# Fitting a nanobody to Cu-Zn superoxide dismutase

A protein surface made of strands and their adjoining loops poses a mixed chemical problem. Nonpolar patches lie among charged and polar groups, and a binder must cover the former while repaying the latter for any water it displaces. Here the target is Cu-Zn superoxide dismutase and the binder is a nanobody of 114 residues.

Target sequence: MKLKMCLLAALFTAGTAYAAQSTVVLKEATPTGDGKAIGEVVITETEYGLLFTPKLAGLQAGVHGFHVHENPSCEPADKDGKSVPALKAGGHLDPAKTGVHKGPYDNSGHLGDLPGLVADSQGNANYAVLAPRLKSLKDVQERALMVHVGGDNYSDNPEALGGGGARMACGVIK

Starting nanobody: QVQLVESGGGLVQAGGSLRLSCAASGSTSSIIIMGWYRQAPGKQRELVAAILRSGTIDYADSVKGRFTLSRDNAKNTVYLQMNSLKPEDTAVYYCNVLGRRDYWGQGTQVTVSS

Co-folded model of the target and the binder:
């Protein structure tokens, strides 16, 4: 009877260990600052790396360059007399100072280079990508998440930085 | 495919309050963002507040602490409670819904007199 019915209240709150997550709001990057929100990316820690799960709309169909940039800012800055969207985000995250764009599966290139973001024929991006070189949300906290107009061939050839070109959407990772 | 019905707006003295409402109908399962933008004469349209599917709310810095966006998911309706209104808040306010495309309301005038 005393058998430890008293221990029922000590039933483990079988606390599901929630995977650590961060939600990033992405907004159009414009010459005057943040434009319209286009959706969110949820970043989730997994045993295989950081998983980036987008719910975005309004993209041109195809693969877009998708990168973590070094600075926690999406503000424009002047370059050659013109305002450049999201330029204050800086370059692709590169703490090892490799100086090269080699995509998500090569340790000798930018750490912030992610698998390309896929937009379907309706302009929606809902397909998750896994970045295996990023292990913890701390690796990307206080950085910027960027979507580029062009694609990404994971090389600096024939065009620098995979050919992504202009920064079309940006969000600060908190 | 998405129809928007806006209500609210009007003339109010500085320091006063207004509540805007926007109800979405039609193809609402595809909606990922609902919110409000505003445009003052001679200025670009700017975000006021938007709520995302996660429930995350993004406020413009100029309205934080004064405006509150809320959503009734059952009615696919967002409400913008605007408190401590200033003359600088005078603008046409547009409901915006992002689904497979952008949908915009017709706009409602908010005028804040000093």
């Amino acid at each position: 009877m005393k058998l430890k019915m008293c221990l029922l209240a000590a039933l483990f709150t079988a606390g599901t260990a929630y995977a650590a997550q961060s939600t990033v709001v992405l907004k159009e990057a414009t010459p005057t600052g943040d434009g319209k929100a286009i959706g969110e990316v949820v970043i989730t820690e997994t045993e295989y790396g950081l998983l980036f799960t987008p719910k975005l709309a309004g993209l041109q169909a195809g693969v877009h360059g998708f990168h973590v940039h070094e600075n926690p800012s999406c503000e424009p800055a002047d370059k050659d007399g013109k305002s450049v969207p999201a330029l204050k985000a800086g370059g692709h995250l590169d703490p090892a100072k490799t100086g090269v764009h080699k995509g998500p599966y090569d340790n000798s290139g930018h750490l912030g280079d992610l698998p390309g973001l896929v937009a379907d024929s309706q302009g929606n991006a809902n397909y998750a990508v896994l970045a295996p070189r990023l292990k913890s949300l701390k690796d990307v906290q206080e950085r910027a998440l960027m979507v580029h107009v062009g694609g990404d061939n994971y090389s600096d050839n024939p065009e620098a930085l995979g050919g992504g070109g202009a920064r079309m959407a940006c969000g600060v990772i908190k | 495919q998405v129809q928007l019905v806006e209500s609210g707006g009007g003339l109010v003295q500085a320091g006063g309050s207004l509540r805007l409402s926007c109800a979405a109908s039609g193809s609402t399962s595809s909606i990922i963002i609902m919110g409000w933008y505003r445009q003052a004469p001679g200025k670009q349209r700017e975000l006021v507040a938007a709520i995302l599917r996660s429930g995350t709310i993004d406020y413009a810095d100029s309205v934080k602490g004064r405006f509150t966006l809320s959503r009734d998911n059952a009615k696919n309706t967002v409400y913008l409670q605007m408190n401590s209104l200033k003359p600088e808040d005078t603008a046409v306010y547009y409901c915006n819904v992002l689904g497979r495309r952008d949908y915009w309301g017709q706009g409602t005038q908010v005028t804040v007199s000093s």

All structures and binding changes here come from computation on predicted interfaces, and none is measured. Residues are numbered sequentially along each chain, without an antibody numbering scheme. Each mutant is compared with the parent sequence, meaning the best design up to that point. Replacements are always in the binder, whose variable loops are CDR1, CDR2 and CDR3.

## Leucine 52 to lysine

Leu52 lies in CDR2. The starting nanobody has no reliable modelled placement on the target, so its contacts are unknown. Carrying lysine, the mutant is predicted to be a weaker binder than the parent sequence. Its placement is also uncertain, leaving no contacts to explain the decline.

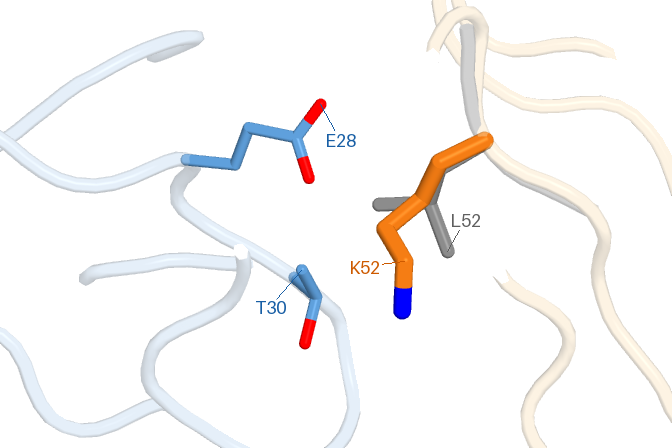
Leucine 52 to lysine near target Glu28 and Thr30, with the old binder laid onto the new pose, the old side chain gray, the new one orange and target residues blue. Dashes in these pictures mark polar contacts in a single prediction; the text follows the consensus of the predictions, so the two can differ.

## Isoleucine 33 to methionine

Ile33, in CDR1, likewise has no dependable contacts. With methionine, predicted affinity improves, and this mutant becomes the parent sequence. The complex now has a credible geometry, with Met33 resting against target Ala37. A nonpolar side chain suits alanine's methyl group, though why isoleucine serves less well is unclear.

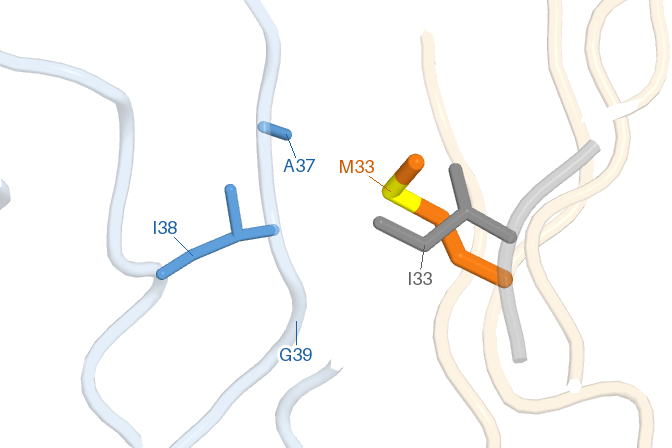
Isoleucine 33 to methionine, with target Ala37, Ile38 and Gly39.

## Arginine 100 to asparagine

Arg100, in CDR3, only grazes target Gln122 and Asn124. The computed effect of asparagine on binding is strongly favorable, and the replacement is kept. Asn100 has no persistent target contact, but binder Arg53 gains a backbone hydrogen bond with target Glu40. Removing a long, charged side chain that contributes little may let the nanobody settle better.

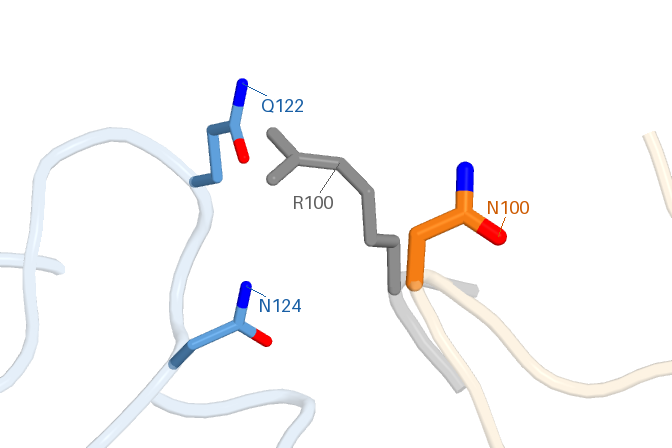
Arginine 100 to asparagine, with target Gln122 and Asn124.

## Methionine 33 to leucine

Met33 lies against target Ala37. With leucine in its place, modelled binding is essentially unchanged, so methionine stays. Leu33 covers the same alanine, and binder Ile32 picks up target Ala57. Either nonpolar side chain appears adequate for this small patch.

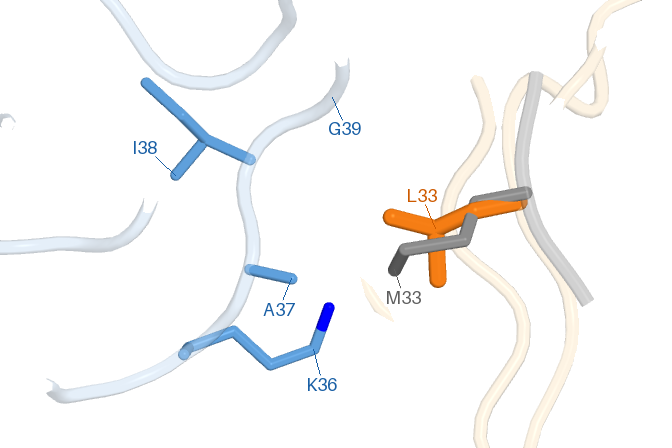
Methionine 33 to leucine, with target Lys36, Ala37, Ile38 and Gly39.

## Leucine 98 to methionine

Leu98, in CDR3, nestles against target Ile38 and Ala57. For methionine, the predicted binding verdict is strongly unfavorable, and leucine is retained. The mutant can no longer be placed with confidence. Both residues are hydrophobic, so the patch probably depends on leucine's compact, branched shape as well.

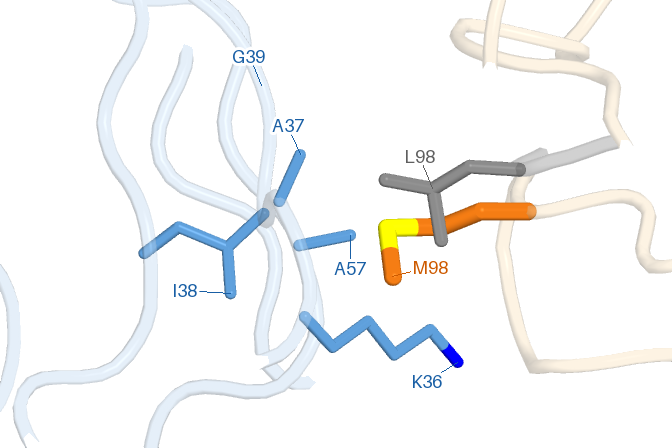
Leucine 98 to methionine, with target Lys36, Ala37, Ile38, Gly39 and Ala57.

## Arginine 101 to asparagine

Arg101, in CDR3, makes no lasting contact with the target. Carrying asparagine, the mutant is expected to bind more strongly, and it becomes the parent sequence. Asn101 also stays clear of the target, so contacts do not explain the gain. A change in loop conformation, or less positive charge near the target's lysines, might contribute.

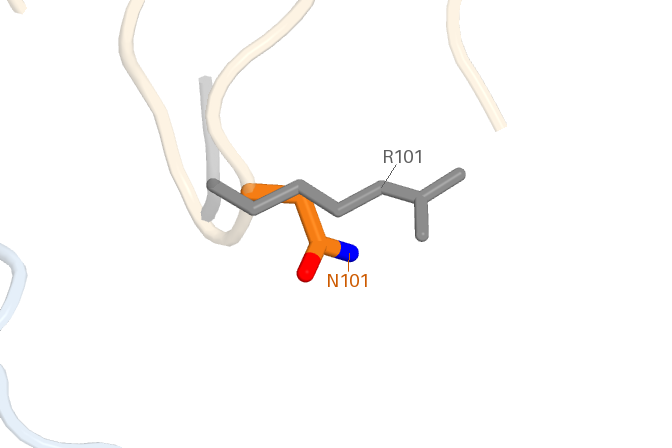
Arginine 101 to asparagine, with no target residue close enough to be drawn.

## Methionine 34 to arginine

Met34, in CDR1, has no regular partner on the target. With arginine, predicted affinity is roughly maintained, and the parent sequence stands. Arg34 finds no partner either, which may explain why so large a chemical change matters so little to the interface.

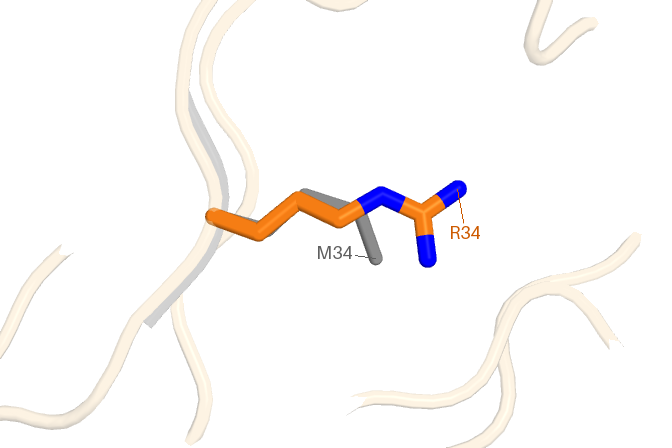
Methionine 34 to arginine, with no target residue near enough to appear.

## Isoleucine 32 to valine

Ile32, in CDR1, leans on target Lys55 and Leu56. The computed effect of valine is strongly unfavorable, so isoleucine stays. Val32 still reaches Lys55 but not Leu56. Elsewhere, binder Arg53 meets target Lys55, while binder Asp58 leaves target Val25. Shortening the side chain by a single carbon apparently loosens local packing and shifts the fit of CDR2.

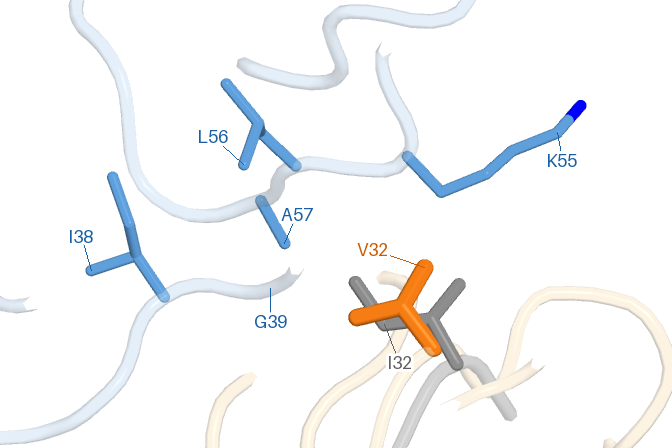
Isoleucine 32 to valine, with target Ile38, Gly39, Lys55, Leu56 and Ala57.

## Aspartate 102 to tryptophan

Asp102, in CDR3, lies against target Lys36 and forms a salt bridge with it. With tryptophan, modelled binding deteriorates sharply, and the replacement is dropped. No trustworthy pose remains. The indole ring cannot supply the lost negative charge, and its bulk may add to the cost.

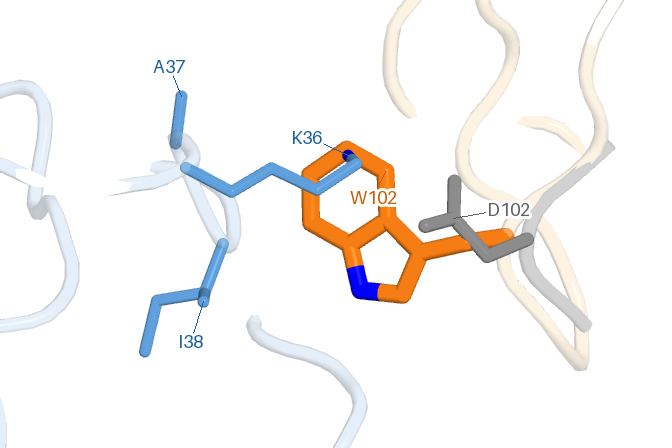
Aspartate 102 to tryptophan, with the mutant laid onto the earlier design's pose beside target Lys36, Ala37 and Ile38.

## Methionine 33 to valine and arginine 53 to lysine

Met33 touches target Ala37, while Arg53, in CDR2, makes a backbone hydrogen bond with target Glu40. For the pair of replacements, the predicted verdict is favorable, and both are carried forward.

Val33 contacts target Ile38 as well as Ala37. Lys53 keeps the hydrogen bond and also lies along target Lys55. Binder Ile32 gains target Ala57, and binder Asn100 gains target Gln122, while binder Asn96 and Trp104 let go of target Lys36. Broader nonpolar packing may outweigh these losses, but neither replacement can be credited alone.

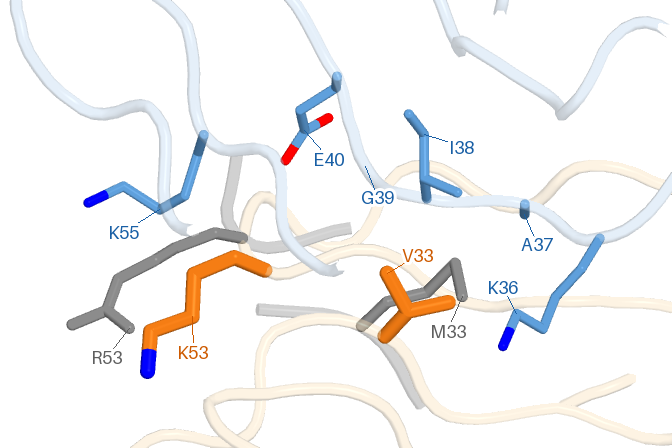
Methionine 33 to valine and arginine 53 to lysine, with target Lys36, Ala37, Ile38, Gly39, Glu40 and Lys55.

## Aspartate 58 to glutamine

Asp58, in CDR2, sits against target Val25 and forms a salt bridge with target Lys27. Carrying glutamine, the mutant is predicted to be a far weaker binder, so aspartate is kept. The model loses any dependable placement. A neutral amide can hydrogen-bond but cannot balance lysine's charge, which likely matters here.

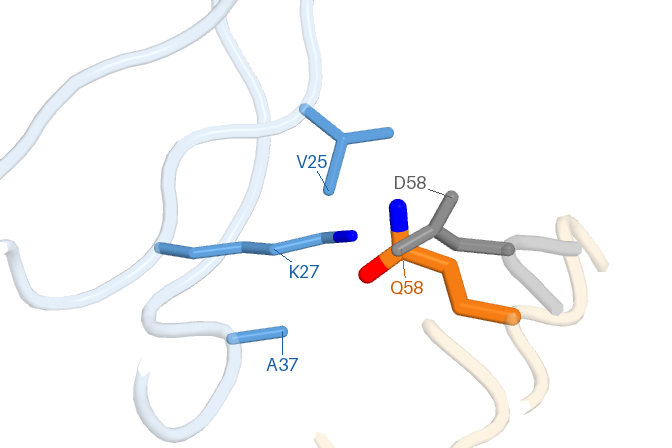
Aspartate 58 to glutamine, with target Val25, Lys27 and Ala37.

## Lysine 53 to glycine

Lys53 touches target Lys55 and makes the backbone hydrogen bond with target Glu40. With glycine, computed affinity holds about level, and lysine remains in the parent sequence. Gly53 gives up Lys55 but preserves the hydrogen bond, suggesting that the side chain adds little.

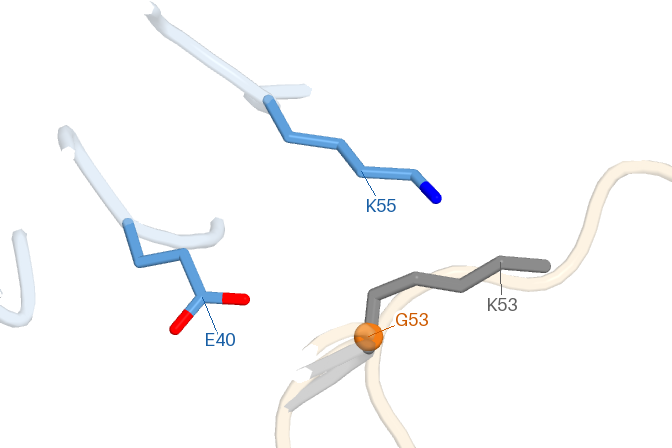
Lysine 53 to glycine, with target Glu40 and Lys55.

## Leucine 52 to methionine

Leu52 now spans target Val25, Gly39 and Glu40. The predicted effect of methionine on binding is favorable, and the replacement is adopted. Met52 covers the same residues, but its neighbors rearrange. Binder Thr56 gains a hydrogen bond to target Glu40, binder Lys53 and Ser54 lose their backbone hydrogen bonds with that glutamate, and Lys53 leaves target Lys55.

Methionine's flexibility may ease the fit over the strands. Lysine is flexible too, but its charge would suit the nonpolar surface around Val25 poorly.

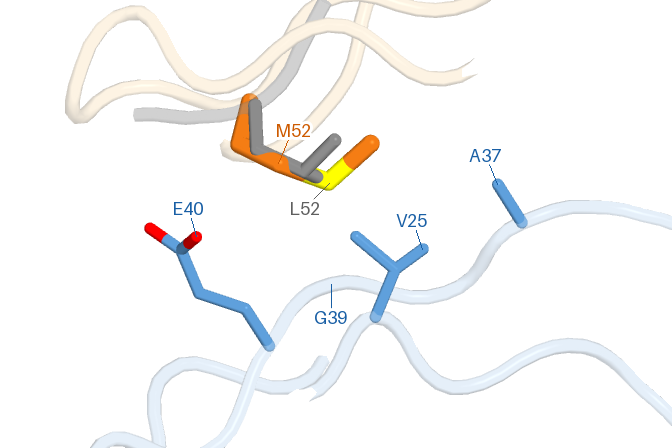
Leucine 52 to methionine, with target Val25, Ala37, Gly39 and Glu40.

## Aspartate 58 to serine

Asp58 still touches target Val25 and pairs with target Lys27. With serine, expected binding deteriorates greatly, and the parent sequence is unchanged. The nanobody adopts a different pose, in which Ser58 contacts and hydrogen-bonds to target Thr32. Since both a longer and a shorter neutral residue fare badly, the negative charge probably anchors the parent's orientation.

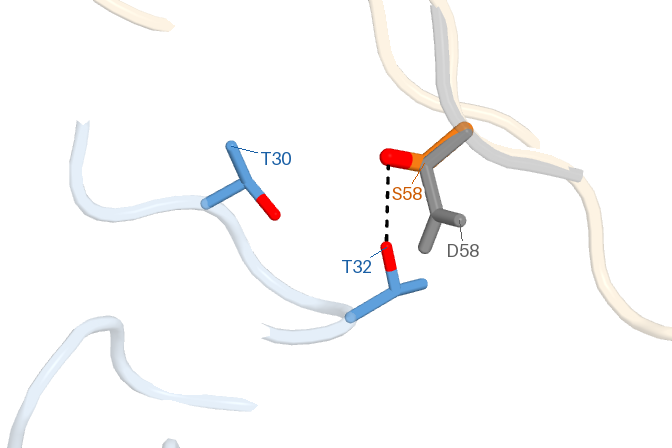
Aspartate 58 to serine, with the old binder laid onto the new pose near target Thr30 and Thr32.

## Leucine 98 to arginine

Leu98 covers target Ile38 and Ala57. For arginine, the computed verdict is unfavorable, so leucine stays. Arg98 brings positive charge close to target Lys36. Binder Lys64 also approaches target Lys174, and binder Val33 loses target Ala37. Repulsion likely compounds the loss of leucine's fit, which even uncharged methionine fails to reproduce.

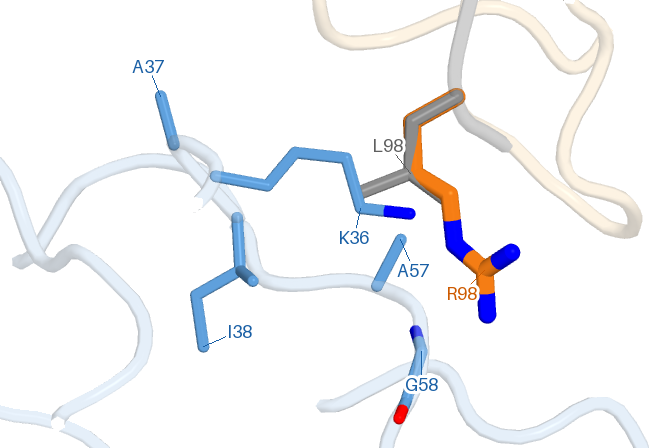
Leucine 98 to arginine, with target Lys36, Ala37, Ile38, Ala57 and Gly58.

## What the target asks of a binder

The best design carries Val33, Met52, Lys53, Asn100 and Asn101. It is predicted to bind far better than the starting nanobody, and its interface is modelled with confidence.

Final nanobody: QVQLVESGGGLVQAGGSLRLSCAASGSTSSIIVMGWYRQAPGKQRELVAAIMKSGTIDYADSVKGRFTLSRDNAKNTVYLQMNSLKPEDTAVYYCNVLGNNDYWGQGTQVTVSS

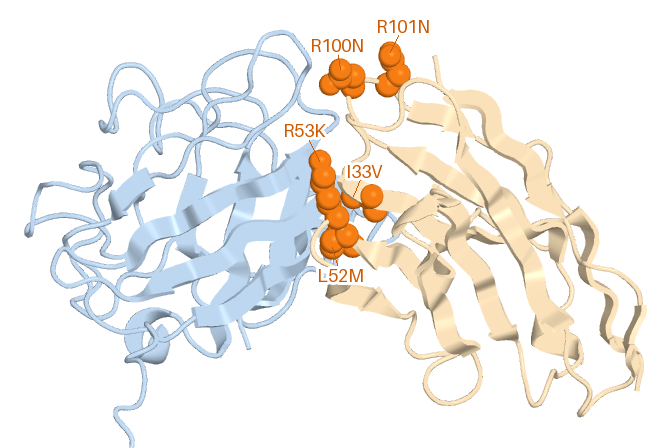
The whole final complex, with the target pale blue, the binder pale orange and side chains that differ from the start as orange spheres.

The predictions favor closely fitted nonpolar side chains over the target's Val25, Ala37, Ile38 and Ala57. Binder Ile32 and Leu98 are exacting, and even conservative replacements there are costly. Position 33 accepts methionine, leucine or, alongside Lys53, valine. Position 52 does best with methionine.

Around this packing, they favor aspartates at binder positions 58 and 102, paired with target Lys27 and Lys36 respectively. Hydrogen bonds complete the final model: binder Ser54 and Thr56 reach target Glu40, framework Tyr37 reaches the backbone of target Ala37 while resting on Lys36, and binder Asn100 reaches target Asn124 while touching Gln122. The side chains at binder positions 34 and 53 appear to matter little for binding.

The changes to avoid, on these predictions, are removing either aspartate's charge, shortening Ile32, reshaping Leu98, and placing lysine at position 52 or arginine at 98, 100 or 101.